Antibody Fv variants against a DUF1893 domain-containing protein

The surface covered by this antibody Fv lay on a DUF1893 domain-containing protein from an Oscillospiraceae bacterium. It centred on a loop carrying a glycine and a valine, and on the following helix with its glutamates and a lysine. An aspartate and an arginine from other loops sat at one edge. All structures and outcomes here were computed predictions, untested by experiment.

Target sequence: MSVNLTKAREILAGGGFTFAAFNGETALTDDRRGVKPLLDILDRGETLRGFSAADKVVGKAAAFLYVLLDVNEIYADVISGHALSVLEEHNVHAEYSVLTEAVKNRAGTGFCPMETAVLGENVPESALEKIRAEIIELSRNKN

Starting Fv: VH: EVQLLESGGGLVQPGGSLRLSCAASGFTLSSYLMAWVRQAPGKGLEWVSLLGFSRGRTYYADSVKGRFTISRDNSKNTLFLQMNRLRVEDTAVYFCVRLNHDKPGAFDLWGRGTLVTVSS VL: DIQMTQSPSTLSASVGDRVTMTCRASQTVLSYLAWYQQKPGKAPKLLIYQASSLQSGIPSRFSGSGSGTEFTLTISSLQPDDVATYYCQQSGAGYTFGLGTKVEIK

Predicted complex (target, then binder):
């Protein structure tokens, strides 16, 4: 485990964060669930090039976003097999504590909506379009 | 006027090479996912290649992987398909196509196509 | 690989008829299905995206429905201008087209 990944994990564990990244100089943190921390970085036109990231939960959708952000490596408390396959295919080193088959919805009865939207996807750029579409649909259905 | 115009098709022998061009007008090509789709005479449609916007990642159908290369020149607003080691089964009309971000996975703009014939 | 099966392969109907054609995927594609119209010697034209959304500029007599593995394109009142071959295309996993439904006027 690199020095930067070790630091990112310490930052994640030390706060109420869901996401932390470190490049040797700058630390990034976010406490929002889901893919929104990563989408916001992409929407600002920024990258994670040079960063090691630590994350609470990495599903396939998050994995595609990490690939598009050019992250050096990640650690996940929980990672899905689908996410691990995406990261391996795109040469992003991943470490994790728990490997799960899939990221479940809040009720535990099926896959989370974001995971379902990209489940058959293999192209990160195409996945981004599906992720953006699902964010819009989920917002419409929110009370 | 938003359009795509392919050129560079023609007759080539098996094992030969050909480079297709697709000039985009009325929009900035680098702002979209771009692809090539082909149609063999009297047959259906087959996706060939996709060029992503992030880092210019390239994707290929298994039937052409290692032989075809998709690329673009942003200064000329032009997409390319370099086709090497051509085979008879590559004979088709080649369409340049655009994907729009608000229509995930759908090809919302098509060029008129350029015919590639691979024959001895 | 997702296989797309279109039926019927040829459909003959009269002007004004309601016509339907189907597209089946070998595994779920959710709603990531598009429909295209292609006339001889021309490029395909997008009709429907995301299973049921009508593309700008397409007449409202065209409609799409379905999700998962089974999808339907409907022309509510067939017009002479609708003589063409219609293709479905999935984008749930890669990009796969059906073999087409040729629509003719009898």
């Amino acid at each position: 485990m690199s020095v930067n990944l070790t630091k990112a994990r310490e930052i994640l564990a030390g706060g109420g964060f869901t996401f932390a990244a470190f490049n040797g100089e700058t630390a990034l943190t976010d406490d929002r669930r889901g893919v929104k921390p990563l989408l916001d970085i992409l929407d600002r036109g920024e990258t994670l090039r040079g960063f090691s990231a630590a994350d609470k939960v990495v599903g396939k959708a998050a994995a595609f976003l990490y690939v598009l952000l050019d992250v050096n490596e990640i650690y996940a408390d929980v990672i899905s097999g689908h996410a691990l396959s995406v990261l391996e295919e795109h040469n992003v080193h991943a470490e994790y504590s728990v490997l799960t088959e899939a990221v479940k919805n809040r009720a535990g009865t099926g896959f989370c909506p974001m995971e379902t939207a990209v489940l058959g996807e293999n192209v990160p750029e195409s996945a981004l379009e599906k992720i953006r579409a699902e964010i819009i649909e989920l917002s419409r259905n929110k009370n | 006027e938003v359009q795509l115009l392919e050129s560079g098709g023609g007759l080539v022998q098996p094992g030969g090479s050909l480079r297709l061009s697709c000039a985009a007008s009325g929009f900035t090509l680098s702002s979209y996912l771009m692809a090539w789709v082909r149609q063999a005479p009297g047959k259906g449609l087959e996706w060939v290649s996709l060029l992503g916007f992030s880092r210019g990642r390239t994707y290929y159908a298994d039937s052409v992987k290692g032989r075809f290369t998709i690329s673009r020149d942003n200064s000329k607003n032009t997409l390319f398909l370099q086709m090497n080691r051509l085979r008879v089964e590559d004979t088709a009309v080649y369409f340049c196509v655009r994907l729009n971000h608000d229509k995930p996975g759908a090809f919302d703009l098509w060029g008129r196509g350029t015919l590639v014939t691979v024959s001895s | 690989d997702i296989q797309m099966t279109q039926s019927p392969s040829t459909l003959s109907a009269s002007v004004g008829d309601r016509v339907t054609m189907t597209c089946r995927a070998s595994q779920t594609v959710l709603s990531y299905l598009a429909w295209y119209q292609q006339k001889p010697g021309k490029a395909p034209k997008l009709l429907i995206y995301q299973a049921s959304s009508l593309q700008s500029g397409i007449p409202s007599r065209f409609s799409g429905s379905g999700s998962g593995t089974e999808f339907t394109l409907t022309i509510s009142s067939l017009q002479p201008d609708d003589v063409a071959t219609y293709y479905c295309q999935q984008s749930g996993a890669g990009y796969t087209f059906g073999l087409g439904t040729k629509v003719e006027i009898k």

Binder residues are marked HC for the heavy chain or LC for the light chain and are numbered sequentially along each. Unmarked residues belong to the target. Each mutant was built on and compared with the parent sequence, meaning the best design up to that point.

At the start, CDR-H2 reached from V67 and D70 across to V123, P124 and E125, the last of which CDR-H1 also touched. CDR-H3 rested against E129, and the LC loops met T116, G120 and K130.

1. When P to L at HC position 104, L to I at LC position 30 and Y to R at LC position 32 went into the binder together, predicted affinity fell sharply. In the parent sequence, HC P104 in CDR-H3 lay against E129, while LC L30 and LC Y32 in CDR-L1 touched T116 and K130, respectively. The mutant could not be placed reliably on the target, so its contacts were unknown. An arginine beside K130 may have been repelled, and losing the proline may have loosened CDR-H3, but no single edit could be blamed.

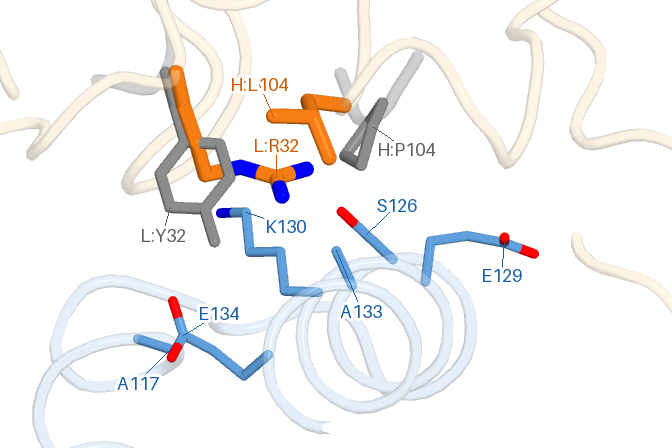
LC Y to R at position 32 and HC P to L at position 104 are overlaid on the parent's pose, with old side chains gray, new ones orange and target residues, including A117, E129 and K130, blue. The close-ups each come from a single predicted structure, whose polar contacts are dashed; some don't hold up in repeat predictions, and the text doesn't count them.

2. The mutant with F to Y at HC position 53 was set against the parent sequence, and its predicted binding was inferior. HC F53 in CDR-H2 had laid its ring against E125. Tyrosine adds only a hydroxyl, which can be costly to bury without a partner. The mutant's position on the target was too uncertain to show whether that happened here.

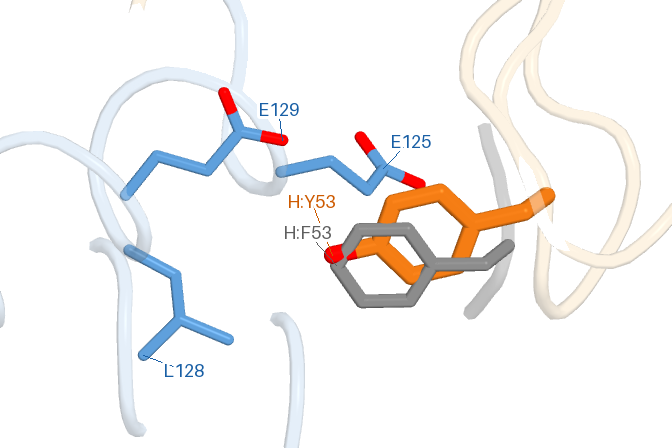
HC F to Y at position 53 is shown with target E125, L128 and E129.

3. As a result of F to M at HC position 53, predicted affinity decreased. Methionine remained hydrophobic but replaced the flat ring beside E125 with a flexible chain. No dependable binding arrangement emerged, so a preference for the ring was only an inference.

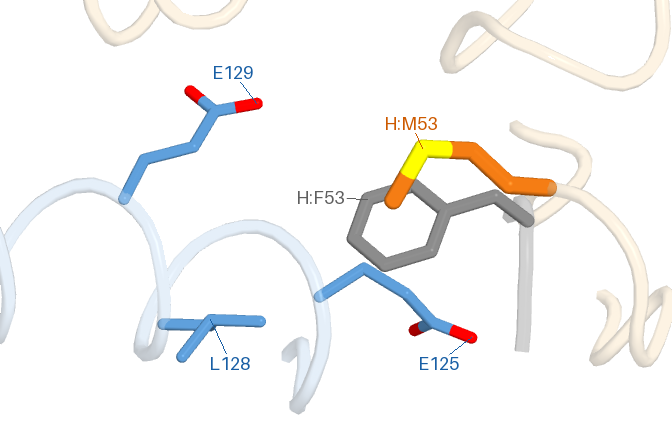
HC F to M at position 53 is shown beside target E125, L128 and E129.

4. When F to L at HC position 53 and H to K at HC position 101 were introduced, modelled affinity fell. The original residues had touched E125 and, from CDR-H3, E129, respectively. A lysine near a glutamate might seem attractive, but the modelled complex was too uncertain to show a salt bridge. Both edits removed a ring, and either could have caused the loss.

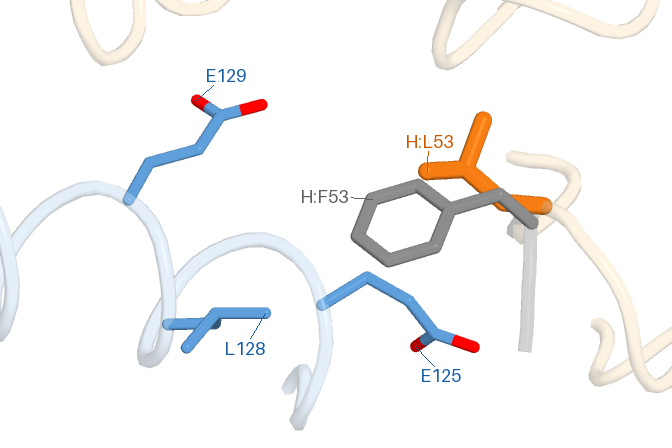
HC F to L at position 53 is shown near target E125, L128 and E129.

5. The mutant with L to H at HC position 33 and S to N at HC position 54 was compared with the parent sequence, and its computed binding was weaker. HC L33 in CDR-H1 had leaned on E125, whereas HC S54 had no consistent partner. Leucine can cover the carbon stem of a glutamate, a role that polar histidine may have filled less well. With paired edits and no trustworthy structure, the cause stayed open.

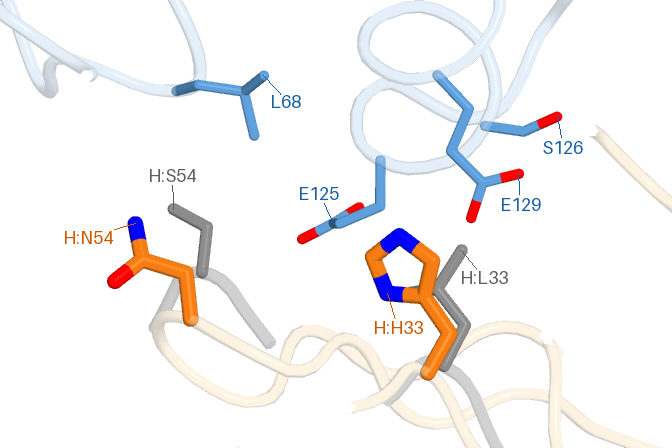
HC L to H at position 33 and S to N at position 54 are shown with target L68, E125, S126 and E129.

6. As a result of L to N at HC position 50, predicted affinity decreased greatly. HC L50 in CDR-H2 had made a hydrophobic contact with V123 in the target loop. The mutant had no well-defined placement, but the likely problem was a polar amide facing a valine side chain, which offers no hydrogen bonds.

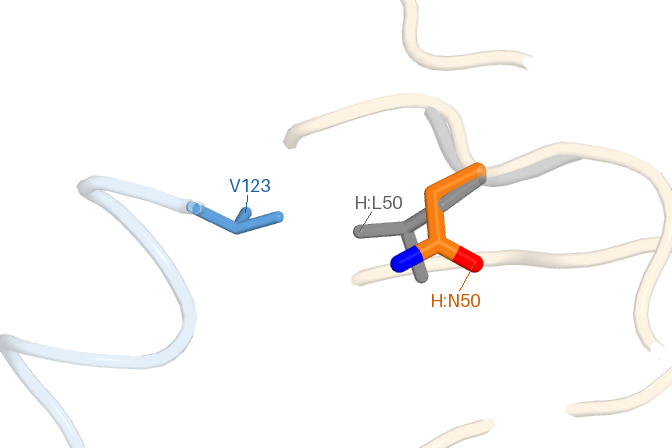
HC L to N at position 50 is overlaid on the parent's pose beside target V123.

7. When R to M at HC position 57 was put into the binder, predicted affinity held about level. HC R57 in CDR-H2 had hydrogen-bonded to the backbone of V67. Methionine instead nestled against V67 and E125, while HC P104 lost its contact with E129. The gains and losses apparently balanced, and the starting Fv remained the parent sequence.

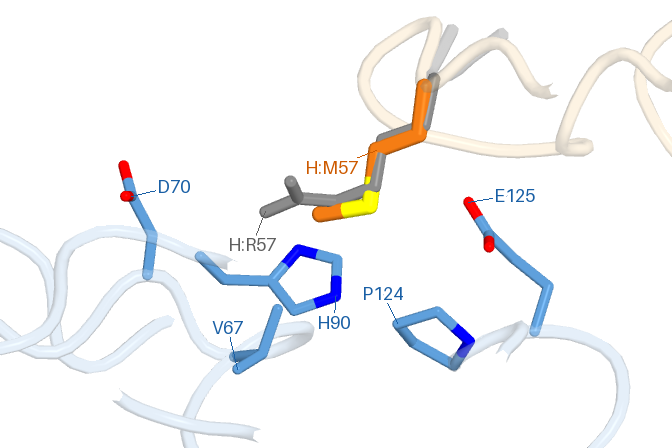
HC R to M at position 57 is shown among target V67, D70, H90, P124 and E125.

8. The mutant with G to F at LC position 92 was set against the parent sequence, and its predicted binding was far superior. LC G92 in CDR-L3 had offered only a backbone hydrogen bond to K130. Phenylalanine kept that bond and spread its ring over L119 and G120, probably burying loop surface that glycine had left open. This edit was carried forward.

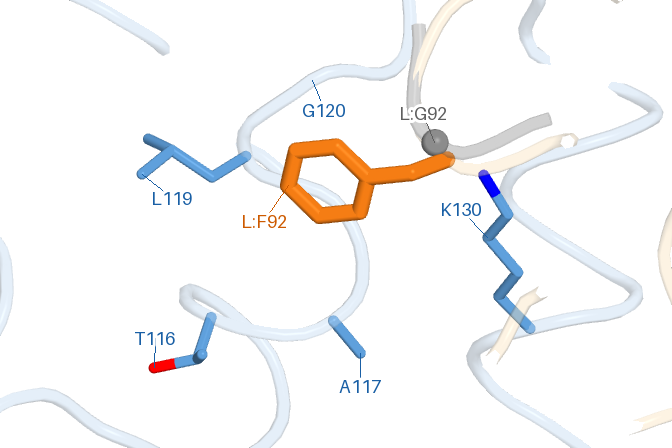
LC G to F at position 92 is shown with target T116, A117, L119, G120 and K130.

9. As a result of R to K at HC position 55 and A to S at LC position 93, computed affinity increased. HC K55 in CDR-H2 preserved the salt bridge to D70, though not the arginine's close packing there. LC S93 in CDR-L3 stayed against G120 and added a hydrogen bond to its backbone, a natural job for a small hydroxyl side chain. That bond plausibly helped, but neither edit was tested alone. Both entered the parent sequence.

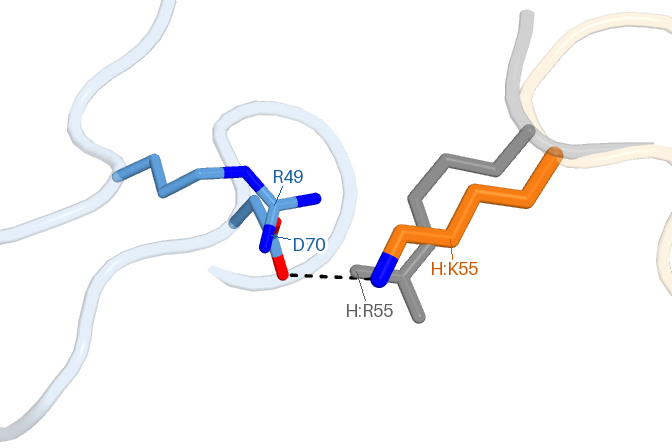
HC R to K at position 55 is shown with target R49 and D70.

10. When G to F at LC position 94 was added, predicted affinity rose. The glycine had made no lasting contact, whereas the new CDR-L3 ring reached N122 and V123. CDR-H2 adjusted too: the backbones of HC F53 and HC S54 gained hydrogen bonds to E125, and HC R57 exchanged its bond to V67 for contact with P124. HC Y59 let go of P124 and E125. The extra loop coverage and new bonds seemed to outweigh those losses, and the edit was kept.

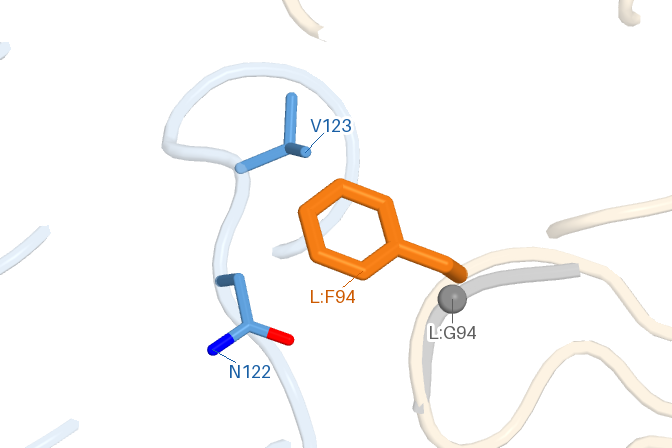
LC G to F at position 94 is shown beside target N122 and V123.

11. The mutant with F to Y at HC position 53, S to I at HC position 54 and K to R at HC position 55 was weighed against the parent sequence, and its predicted binding was superior. HC Y53 and HC I54 retained the earlier contacts with E125, while the tyrosine added a hydrogen bond to E129 and the isoleucine reached hydrophobic L68. The restored HC R55, although close to the like charge of R49, kept the D70 salt bridge, pressed against L68 and D70, and bonded to E125 through its backbone. HC R57 lost its P124 contact and a salt bridge to E125. Tyrosine alone had been unfavorable in mutant 2, so either its setting now suited it or the other edits compensated. All three were carried forward.

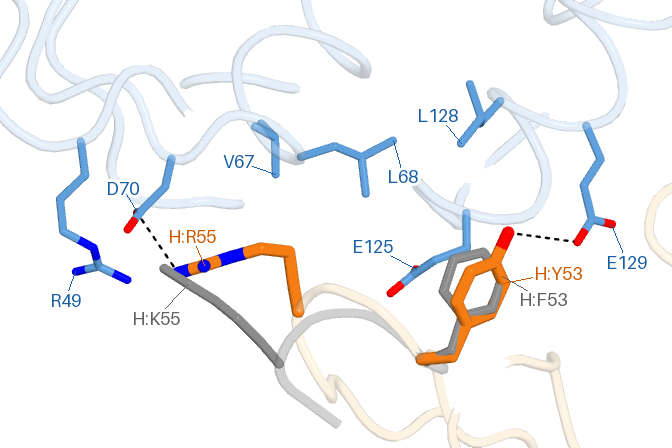
HC K to R at position 55 and F to Y at position 53 are shown with target residues including R49, L68, D70, E125 and E129.

12. As a result of Y to F at HC position 53 and F to G at both LC positions 92 and 94, predicted affinity decreased steeply. HC F53 touched E125 and L128 but lacked the hydrogen bonds to E125 and E129. LC G92 only grazed G120, E121 and K130, and LC G94 lost hold of N122. HC R57 and HC Y59 recovered their starting contacts, while HC R55 lost L68 and its backbone bond to E125. Given mutants 8 and 10, removing the LC rings probably explained much of the drop. The parent sequence stood.

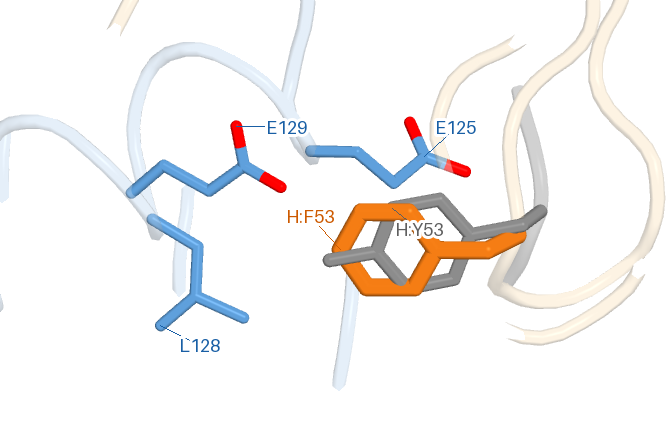
HC Y to F at position 53 is shown with target E125, L128 and E129.

13. When Y to W at HC position 53 went in alone, modelled affinity fell. Tryptophan kept the contacts with E125 and reached L128, but the hydrogen bond to E129 disappeared. HC R55 again lost L68 and its backbone bond to E125. The larger ring apparently could not repay these losses, so tyrosine stayed.

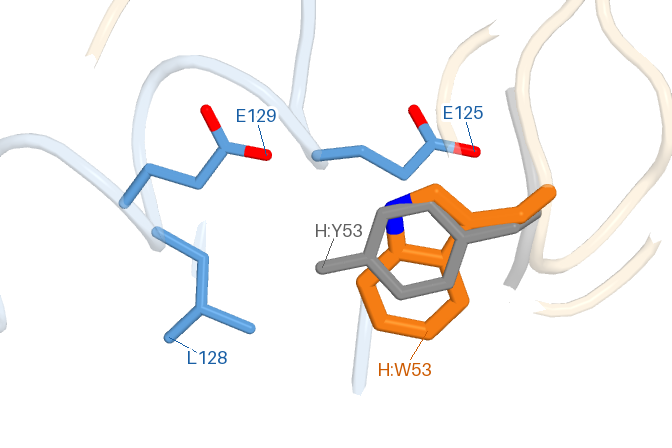
HC Y to W at position 53 is shown near target E125, L128 and E129.

14. The mutant with L to K at HC position 33 and Y to W at LC position 32 was set against the parent sequence, and its predicted binding was inferior. HC K33 still touched E125, hydrogen-bonded to S126 where leucine had simply rested, and formed a salt bridge with E129. HC H101 also gained contact with E129, but HC Y53 lost its bond there, and HC R55 lost its L68 and E125 contacts. LC W32 remained against K130 but gave up the tyrosine's packing and hydrogen bond at A117. The lysine may have competed with HC Y53 for E129, although the LC edit could equally have been responsible. Neither was kept.

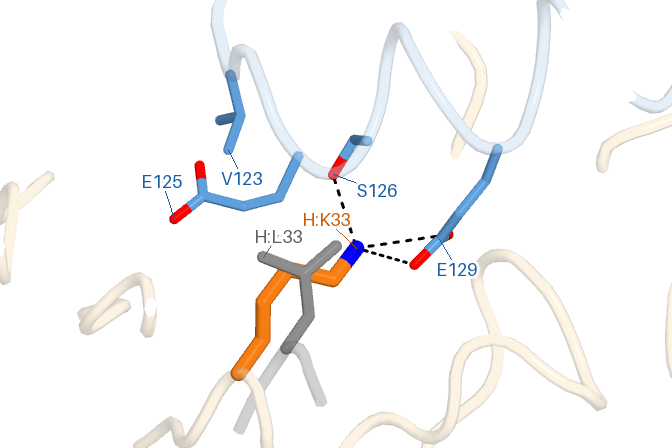
HC L to K at position 33 is shown with target V123, E125, S126 and E129.

Mutant 11 was the best design overall, with a confidently modelled interface and predicted binding far better than that of the starting Fv. It differed from the start by HC Y53, HC I54, LC F92, LC S93 and LC F94.

Final Fv: VH: EVQLLESGGGLVQPGGSLRLSCAASGFTLSSYLMAWVRQAPGKGLEWVSLLGYIRGRTYYADSVKGRFTISRDNSKNTLFLQMNRLRVEDTAVYFCVRLNHDKPGAFDLWGRGTLVTVSS VL: DIQMTQSPSTLSASVGDRVTMTCRASQTVLSYLAWYQQKPGKAPKLLIYQASSLQSGIPSRFSGSGSGTEFTLTISSLQPDDVATYYCQQSFSFYTFGLGTKVEIK

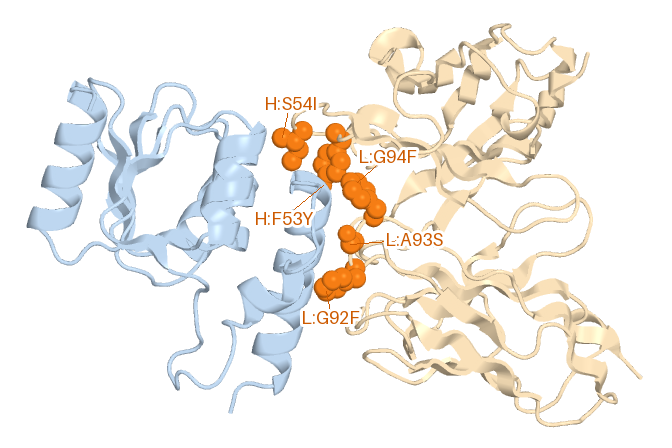
The whole final complex is shown with the target pale blue, the binder pale orange and the side chains that differ from the start as orange spheres.

Against this target, the predictions most clearly favored covering the loop from L119 to V123 with hydrophobic side chains. Phenylalanine at LC positions 92 and 94 each helped as a single edit, and leucine was strongly preferred to asparagine at HC position 50. A small hydrogen-bonding residue at LC position 93 fitted beside G120. For the acidic side of the site, they favored a CDR-H2 with tyrosine at HC position 53 bonding to E129, isoleucine at 54 against L68, a positive residue at 55 paired with D70, and backbone bonds to E125. Those residues were supported mainly as a combination, while HC position 57 tolerated methionine in the starting Fv.

The predictions disfavored glycine at LC positions 92 and 94, and methionine or tryptophan at HC position 53. They also leaned toward leaving HC L33, HC H101, HC P104, LC L30 and LC Y32 in place, although these were only ever changed alongside other edits. Neither mutant that introduced a lysine near E129 improved predicted binding, so an opposite charge nearby was not by itself a sufficient reason for an edit.